# Substitutions in a minibinder for a helix-turn-helix regulator

The target is a helix-turn-helix transcriptional regulator from Alphaproteobacteria.

Target sequence: MDIRVVVGLNVQRLRREREISQEELSLRSDCTRGYLSGIETGRRNPTVLFLADLAKALESDVSEFFVKPAKVRATKKNSAVDAGESVKKRTSRAKKARARPSR

Starting binder: SLAARRALTIRIALEAGRKLKERSDEAFEYFLEFVENYAFDDDQPGREEFRKEVVEKLKREVQ

Modelled complex:
Amino acid sequence: MDIRVVVGLNVQRLRREREISQEELSLRSDCTRGYLSGIETGRRNPTVLFLADLAKALESDVSEFFVKPAKVRATKKNSAVDAGESVKKRTSRAKKARARPSR
Amino acid sequence: SLAARRALTIRIALEAGRKLKERSDEAFEYFLEFVENYAFDDDQPGREEFRKEVVEKLKREVQ
Repeated sequence: MDIRVVVGLNVQRLRREREISQEELSLRSDCTRGYLSGIETGRRNPTVLFLADLAKALESDVSEFFVKPAKVRATKKNSAVDAGESVKKRTSRAKKARARPSR
Repeated sequence: SLAARRALTIRIALEAGRKLKERSDEAFEYFLEFVENYAFDDDQPGREEFRKEVVEKLKREVQ
């Protein structure tokens, strides 16, 4: 797993545990909401110093960003999906498409 | 200043590394990988030497 994804998952977990929005956390950390969103999705390369500020805003510690995430996205434990599950819903979807209003 | 920011970076990195090593070798390796690839806030000359210094201190002082 990419280390940036590890950090992002931990930031998100800690933020959600404290019931803080991305906007609120970004204000506390003096960054943009977009930058924080990028950190949480593993698309940004925050510095150690920024992570220290972020941890302070979360009343946590830098070390908590590097623990093994509990979530595993690539799990292959799927529900019982078979060919019968792919029934022909195209008829209903085409009906909705024809009813689409034009603005 | 740059020197002050780098000294603070070393202190924070060593503190985090020690806590992570206590938790597990895997957690420490995550942090070490982060420092090796992403963890710097300047484009000044000597950045890569500073990165190596931080990595070496983590390996030496934390294991």

All structures here are predicted, and each effect on binding is judged from a computed interface score rather than measured.

## The two binder helices

The starting binder serves as the first template, the design to which a mutant is compared. The substitution E26L leaves the score essentially unchanged. Both glutamate and leucine at this helix 2 position only graze target Lys68, so the template keeps Glu26.

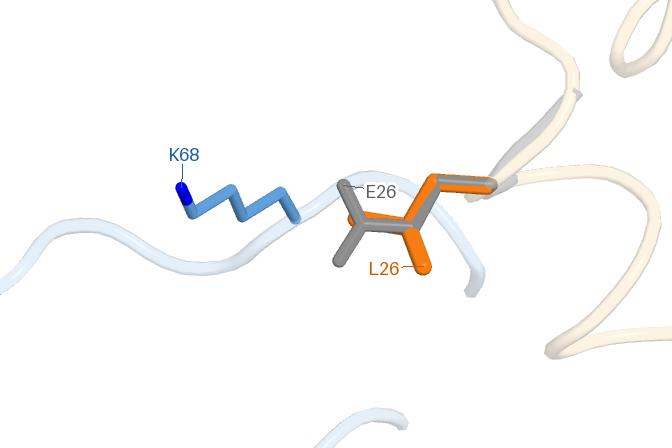
E26L beside target Lys68, with the old side chain in gray, the new one in orange and the target in blue. Dashes in these pictures mark polar contacts in a single prediction; the discussion ignores those that don't recur across predictions.

The helix 2 double mutant Y30M/F34I is inferior by the score. Met30 loses the tyrosine's contacts with target Ile3 and Phe66, while Ile34 no longer reaches target Pro46 and Leu51. The aromatic rings probably cover this hydrophobic surface more fully, though the two effects cannot be separated here.

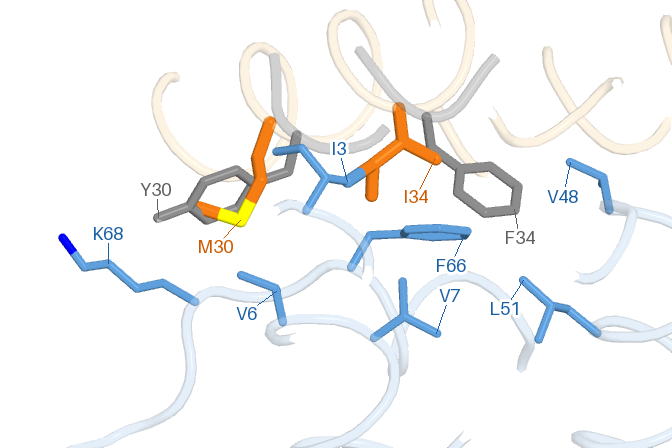
Y30M and F34I among target Ile3, Val6, Leu51, Phe66 and Lys68.

In helix 1, T9W scores as inferior to the template. Thr9 rests against target Val48, and tryptophan touches both Val48 and its neighbor Leu49. Touching more residues does not guarantee a gain, and the contacts leave the decline unexplained.

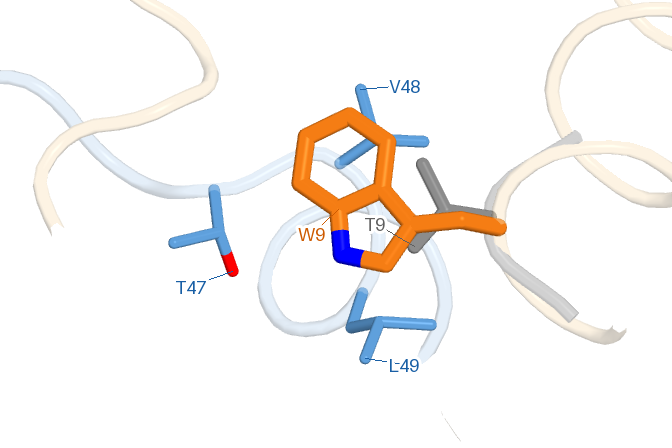
T9W with target Thr47, Val48 and Leu49.

R23P, further along helix 1, gives an inferior score. Arg23 forms a salt bridge with target Glu64 and lies against target Val67, whereas proline makes no lasting contact. Lacking an amide hydrogen, proline may also disturb the helix.

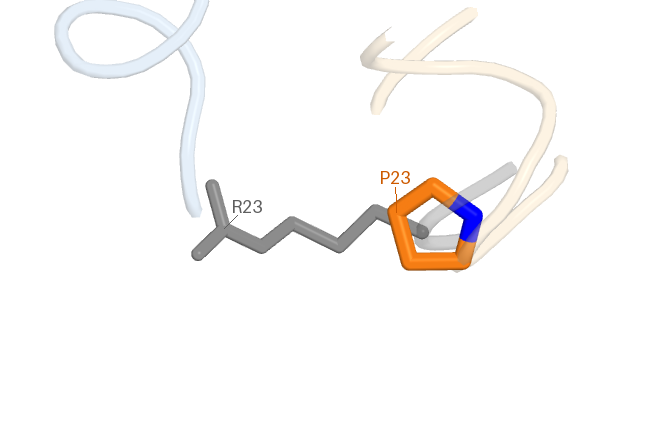
R23P, with the old binder superimposed on the new pose.

The helix 2 mutant F34V is inferior by the score. Phe34 spans target Ile3, Pro46, Leu51 and Phe66, but valine reaches only Ile3. This single substitution suggests that the site needs a large side chain as well as a hydrophobic one.

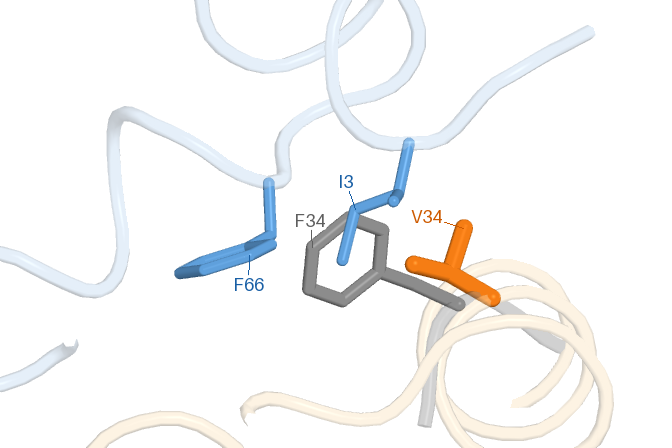
F34V near target Ile3 and Phe66, with the old binder overlaid on the new pose.

Combining A16S in helix 1 with Y30H in helix 2 yields a comparable score. Ser16 contacts target Val62 as alanine does. His30 retains target Ile3 and exchanges the tyrosine's other packing for a hydrogen bond to the backbone of target Phe66, perhaps an even trade. Neither substitution is retained.

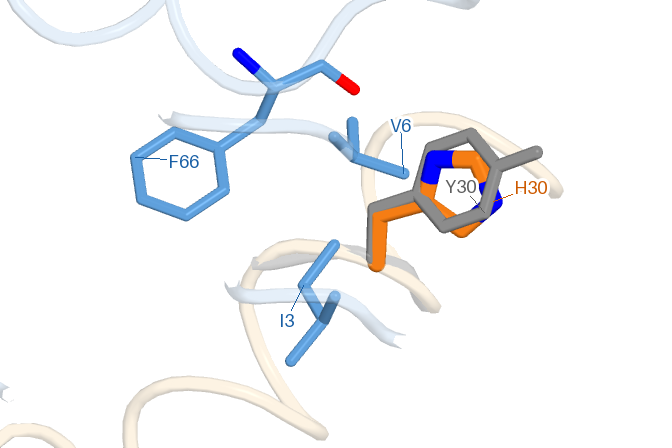
Y30H with target Ile3, Val6 and Phe66, the old binder overlaid on the new pose.

With T9I and A16V together in helix 1, the score is inferior. Binder position 9 shifts its contact from target Val48 to Leu49, and position 16 stays on target Val62. Valine suits a helix less well than alanine, but either substitution could be responsible.

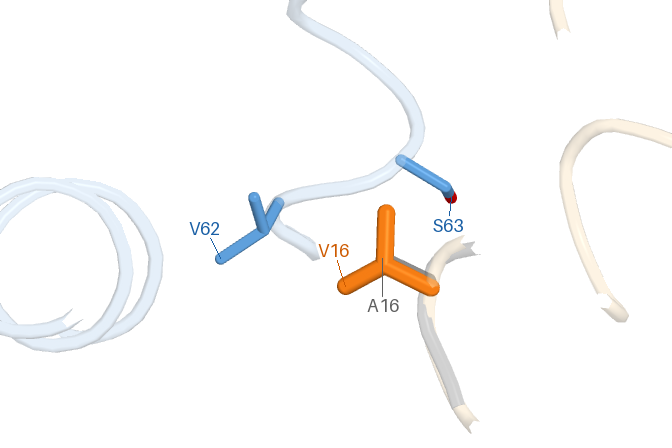
A16V beside target Val62 and Ser63.

## The binder loop and the preceding helix

The loop substitution A39G is far superior by the score. Ala39 only brushes target Pro46, Thr47 and Val48. Gly39 uses its backbone to make hydrogen bonds to target Asn45 and to the backbone of target Val48, although binder Phe34 loses contact with target Pro46. Glycine can adopt conformations unfavorable for alanine, which plausibly lets the loop settle against the target. This mutant becomes the template.

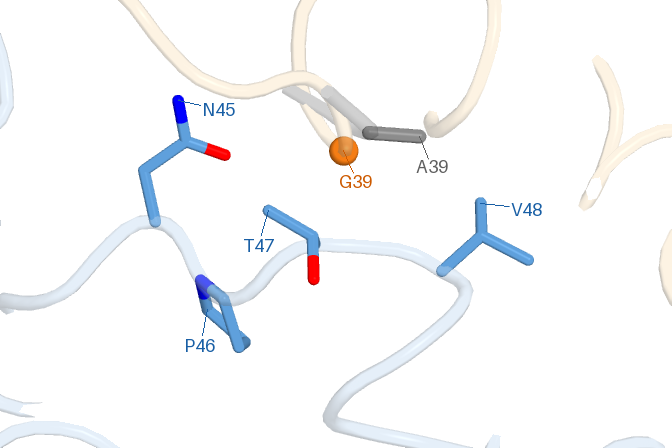
A39G along target Asn45 to Val48, with the old binder superimposed on the new pose.

In the same loop, D41L proves far inferior in score. Asp41 makes only slight contact with target Thr47, while leucine packs against target Val48. Contacts disappear elsewhere, including those of binder Thr9 with target Val48 and binder Tyr38 with target Asn45. The leucine may draw the loop into a less favorable arrangement.

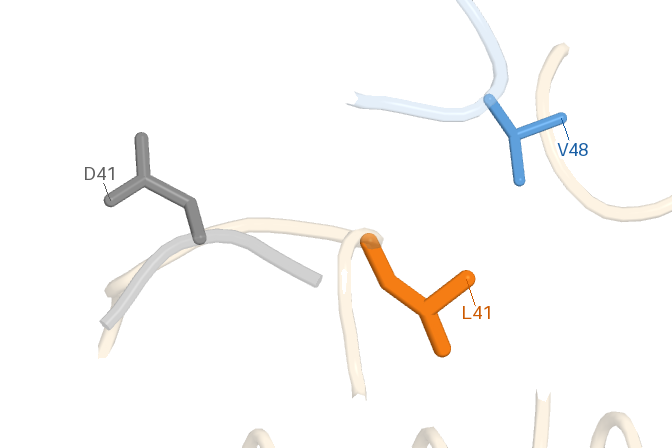
D41L beside target Val48, with the old binder overlaid on the new pose.

Adding a hydroxyl group in helix 2, through F31Y, makes the score inferior. Both rings lie against target Phe66, but binder Ile12 loses its contact with target Val48. A polar group may be poorly accommodated on this nonpolar patch.

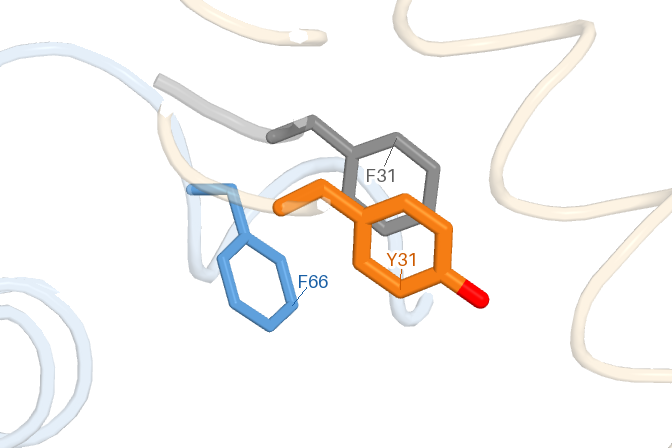
F31Y beside target Phe66.

The loop mutant D42E scores about level with the template and is not carried forward. Neither acidic side chain holds a steady contact with the target, so the extra methylene group probably matters little.

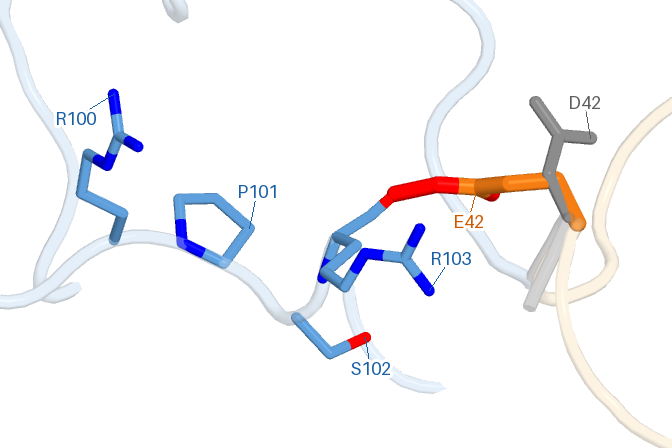
D42E with target Arg100, Pro101, Ser102 and Arg103.

At the adjacent position, D41T is far inferior by the score. Threonine, like aspartate, merely skims target Thr47. Binder Gly39, however, loses its hydrogen bonds, and binder Phe40 pairs with the backbone of target Val48 instead. Together with D41L, this suggests that Asp41 helps set the loop's shape despite making little direct contact.

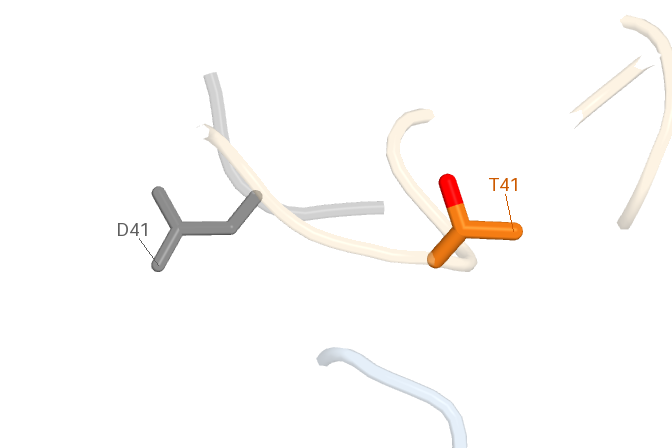
D41T, with the old binder superimposed on the new pose.

The loop pair Y38W/D41L gives a far inferior score. Tyr38 packs against target Ile3, Arg4 and Asn45 and forms a hydrogen bond with Arg4, whereas tryptophan only grazes Asn45. Leu41 scarcely meets target Thr47, and binder Gly39 loses its bond to target Asn45. Because D41L is very costly alone, the tryptophan's share is uncertain.

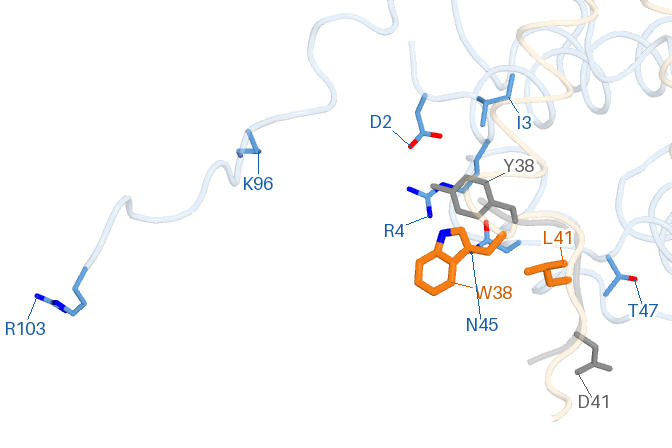
Y38W and D41L with target residues including Ile3, Arg4, Asn45 and Thr47.

By the score, the single mutant Y38S is far inferior. Serine gives up the tyrosine's packing and hydrogen bond, leaving only faint contact with target Asn45 and Pro46. The bond from binder Gly39 to target Asn45 is again lost, so the ring appears to help position the neighboring backbone.

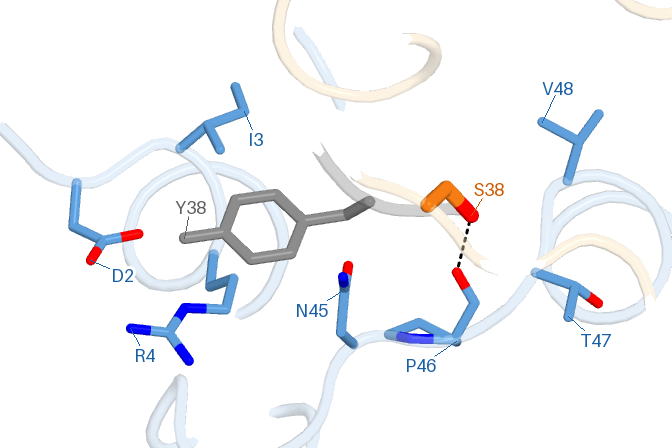
Y38S among target Ile3, Arg4, Asn45 and Pro46.

## Around target Ile3 and Phe66

In helix 2, A27N with Y30R is superior by the score. Ala27 lightly touches target Phe66, and asparagine extends this light contact to target Val67 and Lys68. Arg30 keeps the tyrosine's contacts with target Ile3 and Lys68 but replaces packing against Phe66 with a hydrogen bond to its backbone. Binder Arg23 loses contact with target Val67. Arginine's aliphatic stem and polar tip may suit this site, although neither substitution is tested alone. Both enter the template.

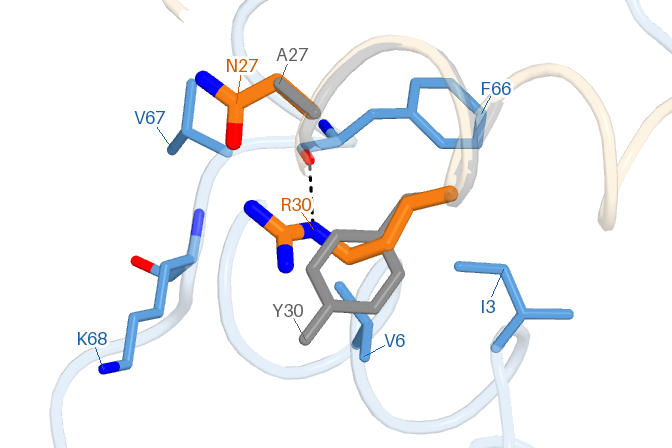
A27N and Y30R with target Ile3, Val6, Phe66, Val67 and Lys68.

The loop substitutions Y38H and D43N together make little difference to the score. His38 still packs against target Arg4 and Asn45, though it lacks the tyrosine's hydrogen bond and its contact with target Ile3. Binder position 43 has no stable contact before or after. A smaller ring seems adequate here, and the template stands.

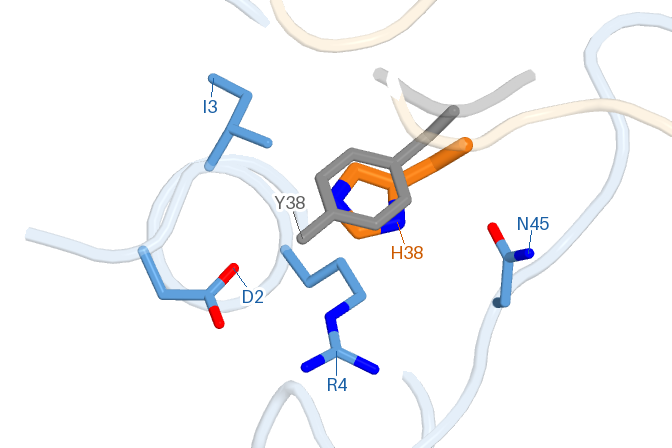
Y38H with target Asp2, Ile3, Arg4 and Asn45.

Pairing Y38H with R5P in helix 1 produces a roughly equivalent score. His38 behaves as before, while Pro5 only brushes target Leu49, against which Arg5 packs. Proline may be easier to accept near the start of a helix than at position 23. The template is unchanged.

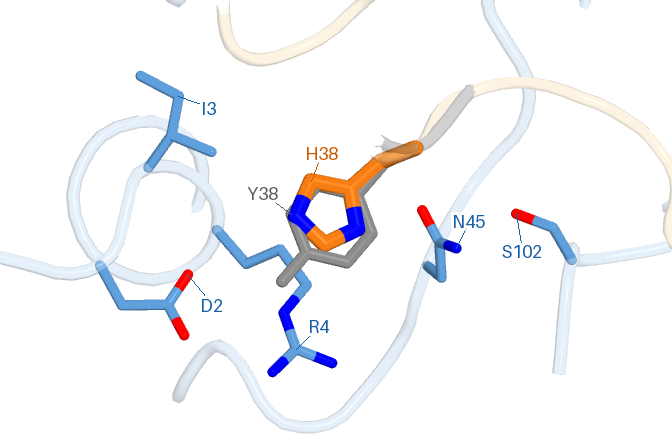
Y38H with target Asp2, Ile3, Arg4, Asn45 and Ser102.

The helix 2 mutant N27I/R30W scores as far inferior. Ile27 packs against target Phe66, which asparagine only grazes. Trp30 covers target Ile3 and Val6 but loses the arginine's contact with target Lys68 and its hydrogen bond to the Phe66 backbone. Added hydrophobic bulk apparently fails to replace these interactions, though the cost cannot be assigned to one substitution.

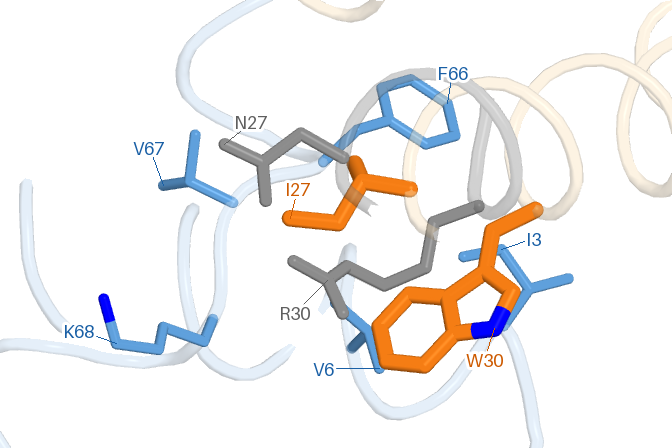
N27I and R30W with target Ile3, Val6, Phe66, Val67 and Lys68.

## The interface as a whole

The best design carries A27N, Y30R and A39G. It is far superior to the starting binder by the score, and its interface is predicted with confidence.

Final binder: SLAARRALTIRIALEAGRKLKERSDENFERFLEFVENYGFDDDQPGREEFRKEVVEKLKREVQ

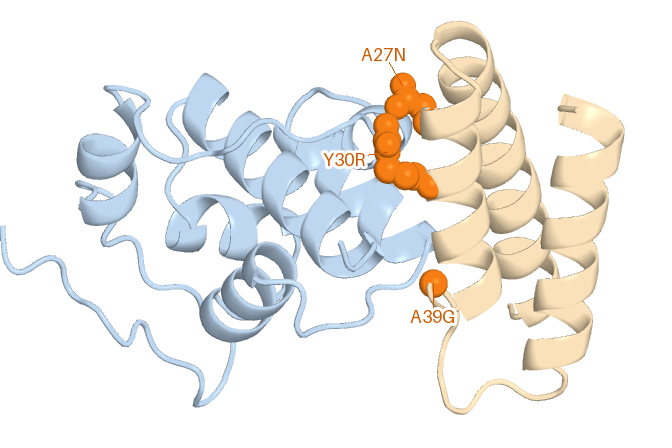
The final complex, with the target in pale blue, the binder in pale orange and the side chains that differ from the start as orange spheres.

The predictions favor a hydrophobic center with polar contacts around it. On binder helix 1, Leu8, Thr9 and Ile12 cover the patch formed by target Val48, Leu49 and Ala52, while Ala16 and Leu20 meet target Val62, Ser63 and Phe66. The positive charges of binder Lys19 and Arg23 pair with target Asp61 and Glu64, respectively.

On helix 2, the favored design has phenylalanine at positions 31 and 34, together covering target Ile3, Val7, Leu51 and Phe66. Beside them sits the polar pair Asn27 and Arg30, with the arginine reaching the target backbone. In the loop, the predictions favor glycine at 39 for backbone hydrogen bonding, aspartate at 41, and a tyrosine or histidine ring at 38 against target Arg4 and Asn45.

The largest predicted penalties come from serine at binder position 38, leucine or threonine at 41, and the Ile27/Trp30 combination. The predictions also argue against tryptophan at 9, proline at 23, tyrosine at 31 and a smaller aliphatic side chain at 34.